# Side-chain changes in a minibinder against RsmD

The target was the bacterial 16S rRNA (guanine(966)-N(2))-methyltransferase RsmD.

Target sequence: MKIVAGHFRGRKLFVPKNNDIRPTSDKIRGAVFNMLQSRGVLDGAHVLDAFCGTGALGLEALSRGASSCVFMDKARDSLSLAQDNADMLGVEAAFLLRDATKLNIRTENIPAYNLVFLDPPYAKGLVFTTLQGLLDGDWIAPEGWIVCEAERAFTYSGIAGCEMDNEKTYGDTKITLIRLTNHA

Starting binder sequence: RIDYQEILDEVKAGKISEENREQLREKRPSLALLVEAAENPDDDFEVTYSGLSDEALEAGRQIMRFIRNQ

The two are predicted to dock like this:
Amino acid sequence: MKIVAGHFRGRKLFVPKNNDIRPTSDKIRGAVFNMLQSRGVLDGAHVLDAFCGTGALGLEALSRGASSCVFMDKARDSLSLAQDNADMLGVEAAFLLRDATKLNIRTENIPAYNLVFLDPPYAKGLVFTTLQGLLDGDWIAPEGWIVCEAERAFTYSGIAGCEMDNEKTYGDTKITLIRLTNHA
Amino acid sequence: RIDYQEILDEVKAGKISEENREQLREKRPSLALLVEAAENPDDDFEVTYSGLSDEALEAGRQIMRFIRNQ
């Protein structure tokens, strides 16, 4: 697993012990970020990596010009691994031991995110639960972007205030790009 | 330029100035989370940081100690 492009291109990330390295994960991440880059989403973005795991998604965003990233995971081992990877790269970031499905309402003291990655465990309905909670809590900035990584069977059925921009399937993984609209 | 000692003093006094809030949001958004936590404590909330200067990291550590001693 490695950073695909940007300032940290080619840097290898630490992975969980006995974890298989999946070449398609680097390929899928490359494709996702090419779509984001072509839409001008990355430069200056304030990013939330809501189920961060190794931190690969948030770290790729920082490598490609995002201004900040908050990494969330409810598993301490995952969050520690993401922090080890950020430390190795020398990037500034915050790491929250938190369940992204249970966020409070955002106060005006915390900036909203204009790019959110939702890569929860597959087939548990967590994409919609988390996205709805982020919308209800005002965590997504106006015209913000949400990238959902889910199982192939996942279907975006629409949520008020959001529009699907694009959807692509890569083997057993479906990527859905969603944009927040000003229809609230 | 962020005045971390002033921010720390304001956190301990419970009165964060709008100027310092705005500087944190813009220049150190990762530390803005600690200011929010100090105003609205949450026992399940755990935050760590990477990539901060020694001065910013020390300010963050002192804010965390203050929160935990509430």

All structures and binding outcomes described here were predicted by computer, and none was measured.

## Leu33 to Asn and Phe45 to Tyr

Under Leu33 to Asn and Phe45 to Tyr, the predicted affinity fell below that of the starting binder. Helical Leu33 and loop residue Phe45 had both rested against the target's Leu96, with Phe45 also reaching Arg98. The new design could not be placed reliably on the target. Polar asparagine may have suited this hydrophobic patch poorly, but the two changes were not separated.

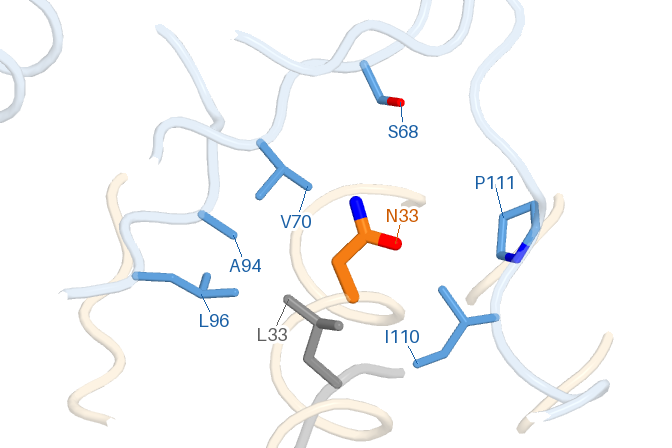
Leu33 to Asn near the target's Val70, Ala94 and Leu96, with the old side chain in gray, the new one in orange and target residues in blue. Only one of the repeated predictions is pictured each time, with dashes for its possible hydrogen bonds; the discussion ignores those that don't recur across predictions.

## Glu46 to Gln

When Glu46 to Gln was assessed, the design was predicted to perform like the current lead, still the starting binder. The neutral amide gave up a salt bridge to the target's Arg76 but kept the packing and backbone hydrogen bonding between the binder's strand and the target's Leu97. The charge therefore seemed dispensable, and the change was not kept.

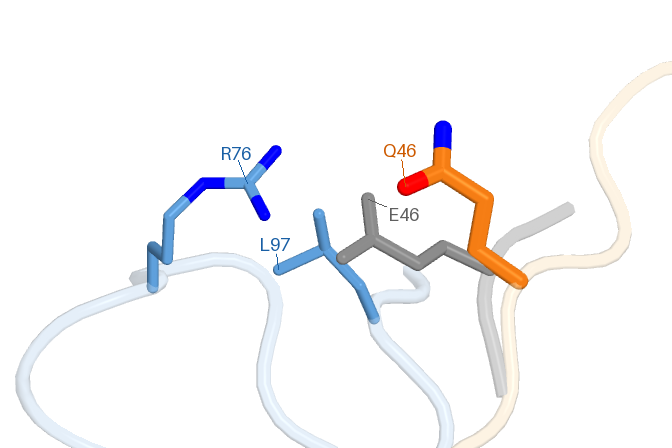
Glu46 to Gln beside the target's Arg76 and Leu97.

## Val47 to Ile

Val47 to Ile left predicted binding essentially unchanged. Valine, in the same strand, lay against the target's Leu96, and the longer isoleucine reached Ala94 as well. Either β-branched hydrophobic residue appeared adequate, and valine stayed.

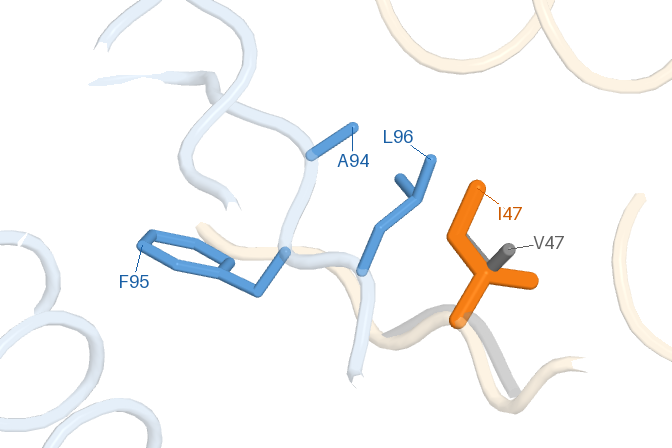
Val47 to Ile beside the target's Ala94, Phe95 and Leu96.

## Leu52 to Lys

With Leu52 to Lys, the computed affinity rose, and this design became the current lead. Both side chains, in the loop after the strand, packed against the target's Glu92. Lysine formed no salt bridge, although its charge plausibly suited an acidic neighbor.

Other contacts shifted too. The binder's Tyr49 gained a hydrogen bond to Glu92 as Ser30 lost one, Leu33 moved from the target's Leu96 to Ala94, Pro29 met the target's Pro111, and Arg25 released the backbone of the target's Asn109. The benefit may have owed something to this rearrangement.

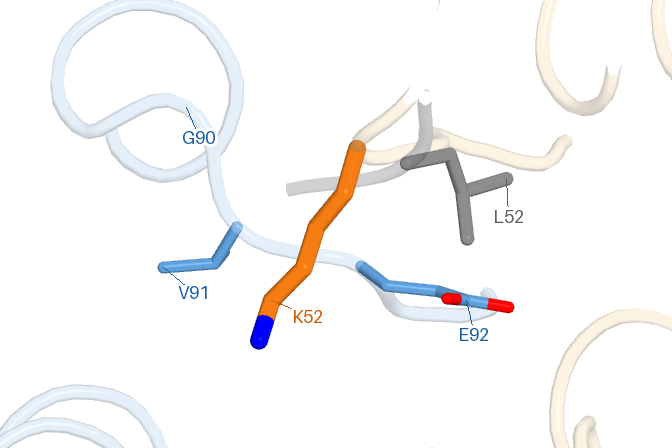
Leu52 to Lys near the target's Gly90, Val91 and Glu92, with the old binder laid onto the new pose.

## Ser30 to Trp and Leu31 to Tyr

Tested together, Ser30 to Trp and Leu31 to Tyr were predicted to perform far worse than the current lead. The small helical serine had fitted against the target's Ala93 and Ala94, whereas tryptophan lay against Glu92 and Ala94. Leu31 had only grazed Glu92, and its replacement made no lasting contact. The binder's Tyr49 also lost its hold on Glu92. Crowding by the large rings was a plausible cause, and both changes were dropped.

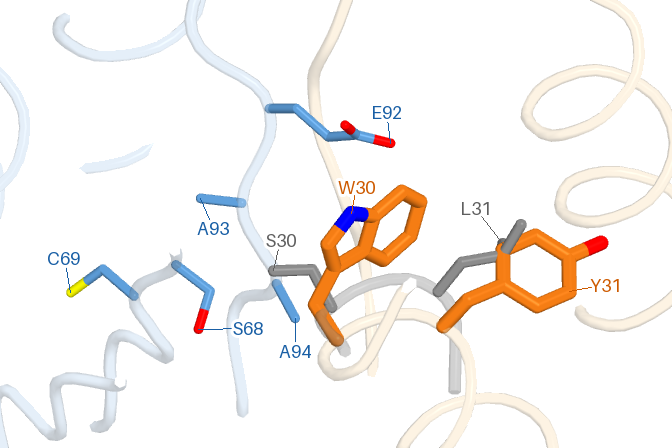
Ser30 to Trp and Leu31 to Tyr near the target's Glu92, Ala93 and Ala94.

## Phe45 to Tyr and Ala56 to Leu

Phe45 to Tyr with Ala56 to Leu strengthened predicted binding, and both were carried forward. In the current lead, Phe45 had packed only on the target's Leu96, while tyrosine also covered Arg98. Helical Leu56 just brushed the target's Glu92, where alanine had made no steady contact. New hydrogen bonds joined the binder's Arg25 to the backbone of the target's Glu108, and Ser50 to the target's Gln83.

Neither change could be credited alone. Since Tyr45 was accommodated here, however, Asn33 became the likelier cause of the first design's decline.

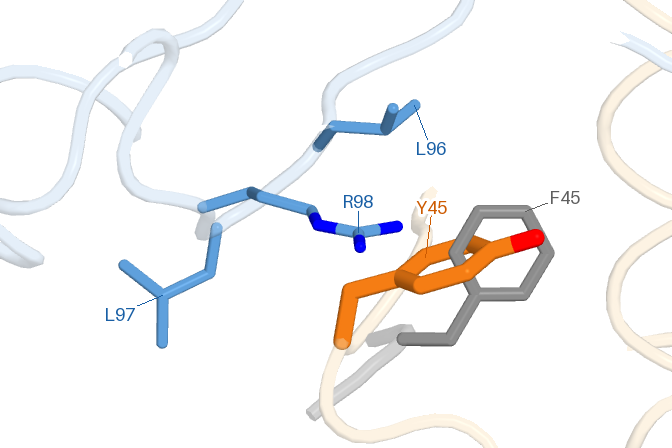
Phe45 to Tyr beside the target's Leu96, Leu97 and Arg98.

## Arg28 to Ser

Under Arg28 to Ser, the predicted affinity dropped sharply, and arginine was retained. From its loop, it had formed a salt bridge with the target's Glu92. Serine could offer that carboxylate only a hydrogen bond, and the binder's Arg25 lost its bond to the target's Glu108. A short, neutral donor appeared to be a poor substitute for the charged pair.

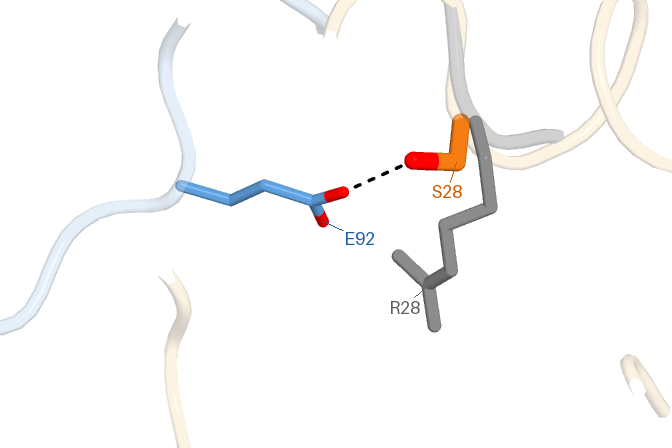
Arg28 to Ser beside the target's Glu92.

## Leu33 to Tyr

The design carrying Leu33 to Tyr was predicted to match the current lead and was not adopted. Leucine had touched the target's Val70, Ala94 and Ile110. Tyrosine kept Val70 and Ile110 and exchanged Ala94 for Leu96 and Trp139. This largely hydrophobic surface seemed to have room for a ring without rewarding it.

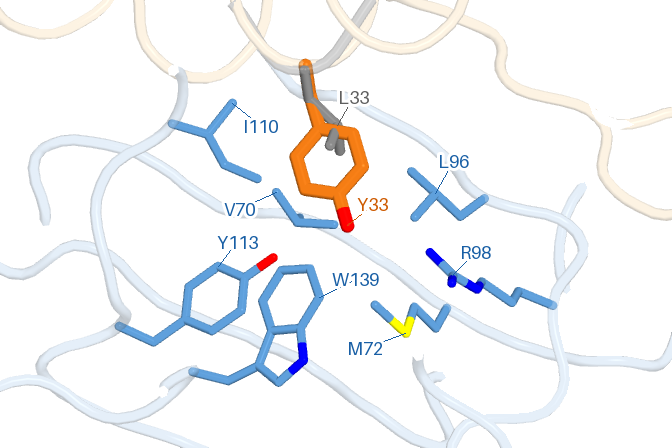
Leu33 to Tyr among the target's Val70, Leu96, Ile110 and Trp139.

## Glu46 to Asp

Glu46 to Asp made no appreciable difference to modelled binding. The shorter acid preserved the salt bridge to the target's Arg76 and the backbone pairing with Leu97, although the binder's Arg25, Tyr45 and Ser50 each lost a contact. As with glutamine, the position seemed to work mainly through its backbone. Glutamate remained.

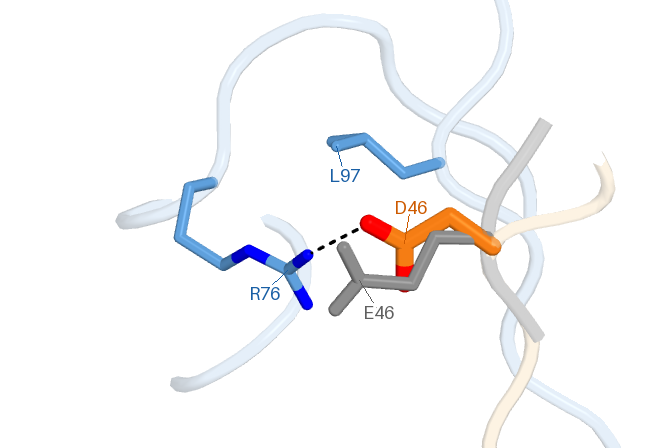
Glu46 to Asp beside the target's Arg76 and Leu97.

## Arg28 to Lys

With Arg28 to Lys, the predicted affinity declined, and the change was rejected. Lysine still formed the salt bridge to the target's Glu92, but the binder's Lys52 no longer packed against that residue. The loss was smaller than with serine, suggesting that positive charge supplied part of what was needed. Arginine's longer reach and its ability to donate paired hydrogen bonds may have supplied the rest.

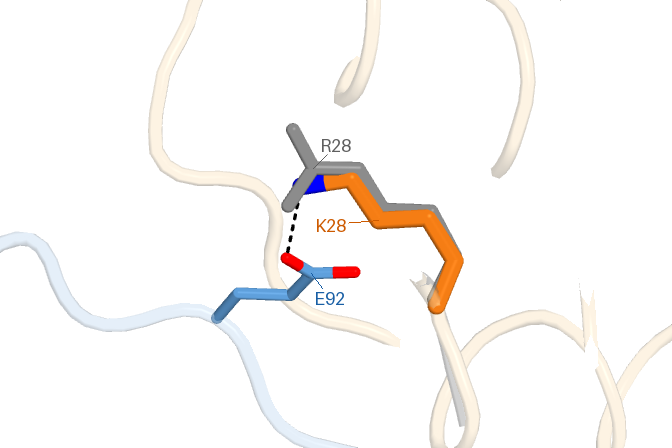
Arg28 to Lys beside the target's Glu92.

## Asp44 to Pro

On assessment, Asp44 to Pro was predicted to perform much like the current lead. The loop aspartate had formed a salt bridge with the target's Arg98, whereas proline had no stable contact with the target. That ion pair apparently contributed little, and the change was not kept.

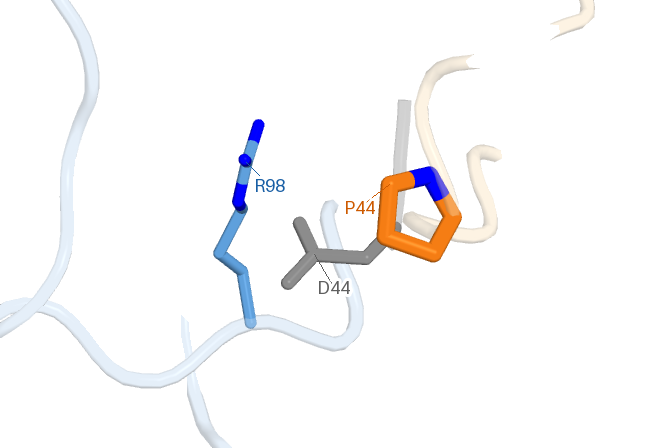
Asp44 to Pro near the target's Arg98.

## Ala37 to Tyr

Ala37 to Tyr strengthened predicted binding and was taken into the current lead. Neither residue at this helical position touched the target steadily. The binder's neighboring Glu36 gained packing against the target's Asn109, while Arg21 lost a hydrogen bond to it and Pro29 and Leu33 each lost a packing contact. These shifts did not explain the gain, which may have arisen within the binder.

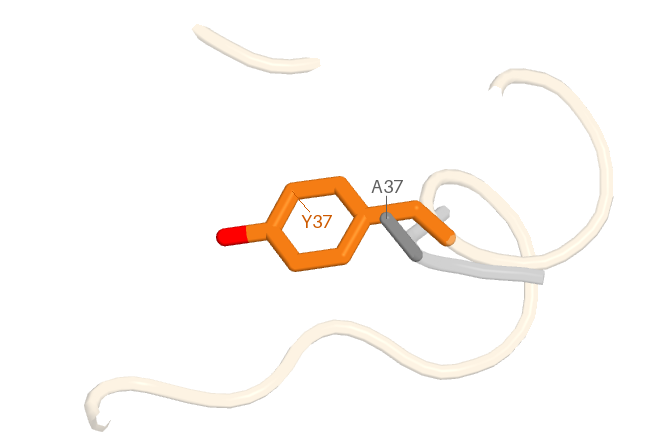
Ala37 to Tyr, with no target residue close enough to be drawn.

## Glu36 to Asp

Under Glu36 to Asp, the computed affinity held steady. Both helical acids hydrogen-bonded to the target's Asn109 and packed against it and Ile110, and aspartate added a bond to Thr107. This target loop seemed to accept either length, so glutamate stayed.

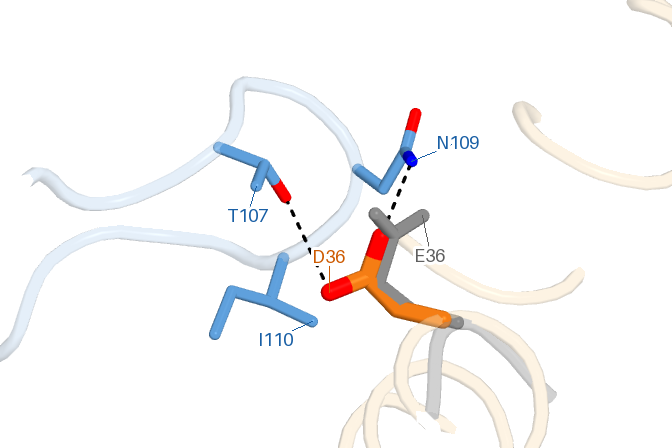
Glu36 to Asp beside the target's Thr107, Asn109 and Ile110.

## Asp44 to Glu and Tyr45 to Lys

Assessed as a pair, Asp44 to Glu and Tyr45 to Lys left the design far behind the current lead in predicted binding, and both were discarded. Asp44 had by then only skimmed the target's Leu97, and glutamate made no lasting contact. Lys45 gave up the ring's packing on the target's Leu96 and Arg98 and placed a positive charge near that arginine. Because position 44 had tolerated proline, lost packing and repulsion at position 45 were the more probable causes.

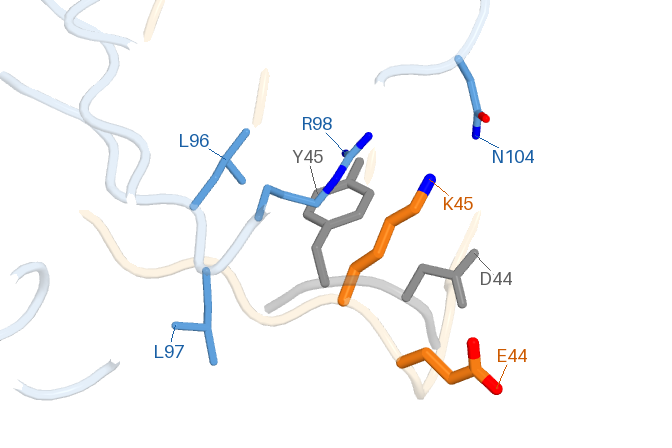
Asp44 to Glu and Tyr45 to Lys near the target's Leu96, Leu97 and Arg98.

## Ser50 to Ala

Ser50 to Ala left predicted binding about where it was. Removing the hydroxyl from this strand residue eliminated hydrogen bonds to the target's Gln83 and Asp87, but backbone pairing with Ala93 and packing on Phe95 survived. The hydroxyl thus appeared optional, though serine remained in the current lead.

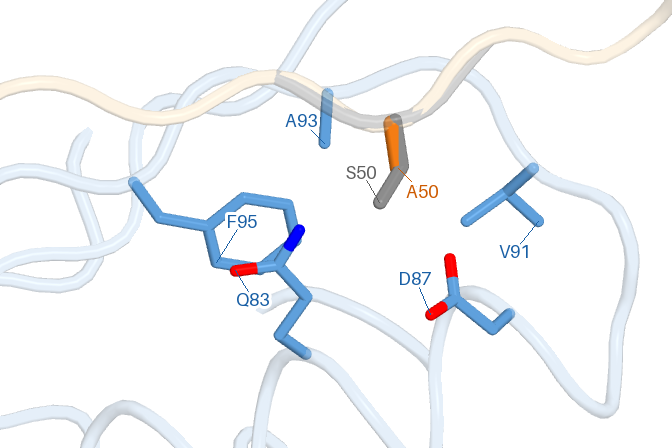
Ser50 to Ala among the target's Gln83, Asp87, Ala93 and Phe95.

## Asp44 to Lys and Lys52 to Leu

With Asp44 to Lys and Lys52 to Leu, the predicted affinity fell steeply, and neither was kept. Lys52 had packed against the target's Glu92 and Asp44 had grazed Leu97, but the new design yielded no dependable bound structure. It reversed an earlier favorable change and may also have brought a positive charge near the target's Arg98. Either could have contributed.

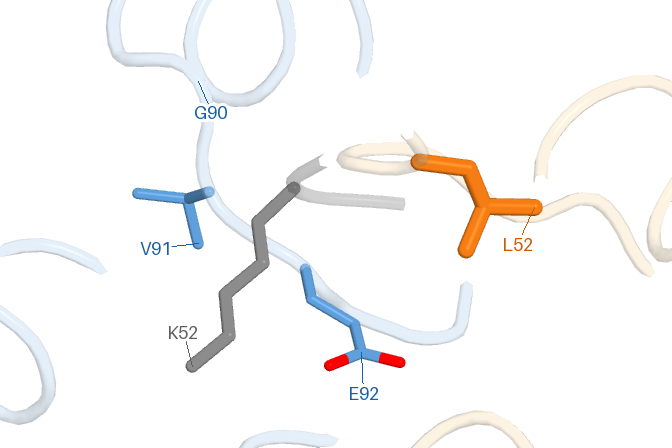
Lys52 to Leu near the target's Gly90, Val91 and Glu92.

## Arg25 to Tyr and Thr48 to Val

The combination of Arg25 to Tyr and Thr48 to Val was predicted to underperform the current lead and was set aside. Helical Arg25 had hydrogen-bonded to the target's Asn109 and the backbone of Glu108. Tyrosine instead bonded to the backbone of Asn109 and packed on that residue and Pro111. In the strand, valine kept threonine's backbone pairing with the target's Phe95 but lacked the hydroxyl that had bonded to Gln83. Polar contacts were lost at both sites, so the cost could not be assigned to one.

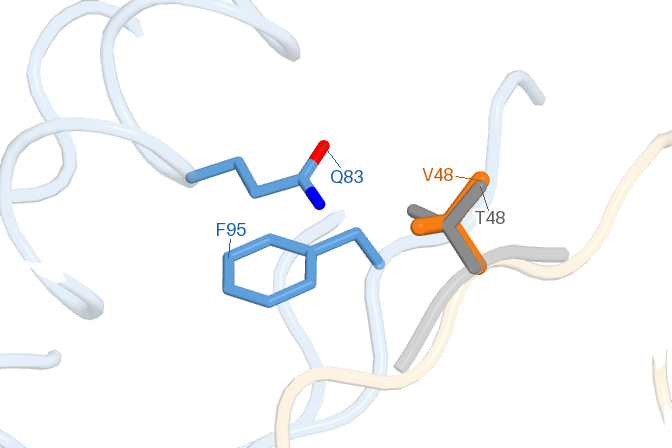
Thr48 to Val beside the target's Gln83 and Phe95.

## Arg28 to Tyr and Ser30 to Leu

Arg28 to Tyr with Ser30 to Leu greatly weakened predicted binding, and neither was retained. Tyr28 lost the salt bridge to the target's Glu92 and found no steady partner. Leu30 pressed against the target's Ser68, Glu92 and Ala93, where serine had lain on Ala93 and Ala94, and the binder's Pro29 lost contact with Ser68. Given the earlier results at position 28, removing arginine might alone have sufficed, leaving the effect of leucine uncertain.

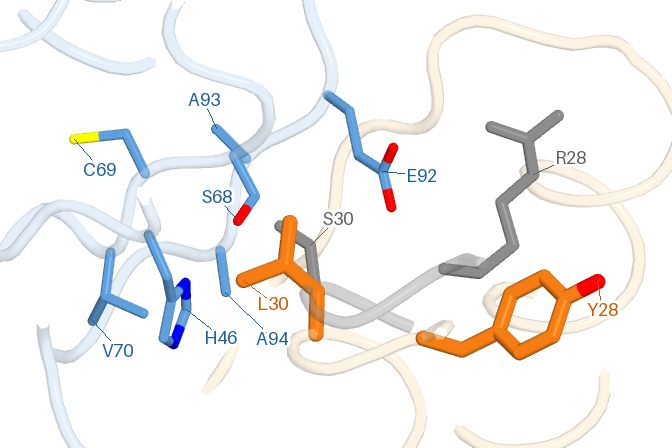
Arg28 to Tyr and Ser30 to Leu near the target's Ser68, Glu92, Ala93 and Ala94.

## What the predictions favored

The best design combined Leu52 to Lys, Phe45 to Tyr, Ala56 to Leu and Ala37 to Tyr. It was predicted to bind far better than the starting binder, through a confidently modelled interface.

Final binder sequence: RIDYQEILDEVKAGKISEENREQLREKRPSLALLVEYAENPDDDYEVTYSGKSDELLEAGRQIMRFIRNQ

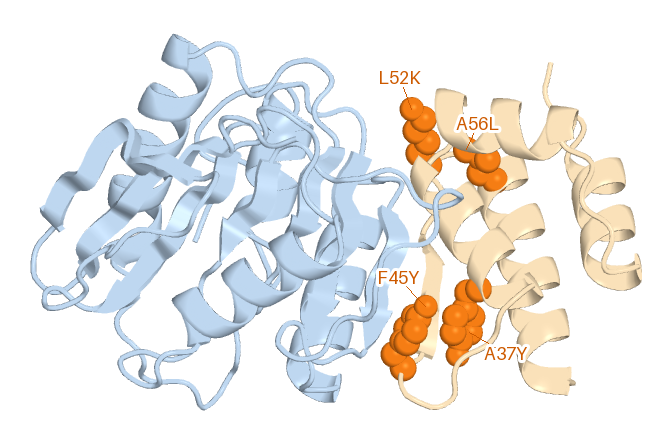
The final complex, with the target in pale blue, the binder in pale orange and side chains that differ from the start as orange spheres.

The predictions favored a binder strand whose residues 46, 48 and 50 paired through the backbone with the target's Leu97, Phe95 and Ala93. Binder positions 46 and 50 tolerated the loss of their polar side-chain bonds. The clearest side-chain preference lay at the target's Glu92, which was best served by arginine at binder position 28 and by lysine rather than leucine at 52, with the binder's Tyr49 adding a hydrogen bond.

The target surface around Val70, Leu96 and Arg98 suited an aromatic ring at binder position 45, valine or isoleucine at 47, and leucine or tyrosine at 33. Either acid at binder position 36 served against the target's Asn109, and tyrosine at 37 helped without direct contact.

The predictions argued most firmly against replacing the binder's Arg28. On the weaker evidence of paired changes, they also disfavored bulky residues at binder position 30, asparagine at 33, lysine at 44 or 45 near the target's Arg98, and replacing Arg25 and Thr48 together.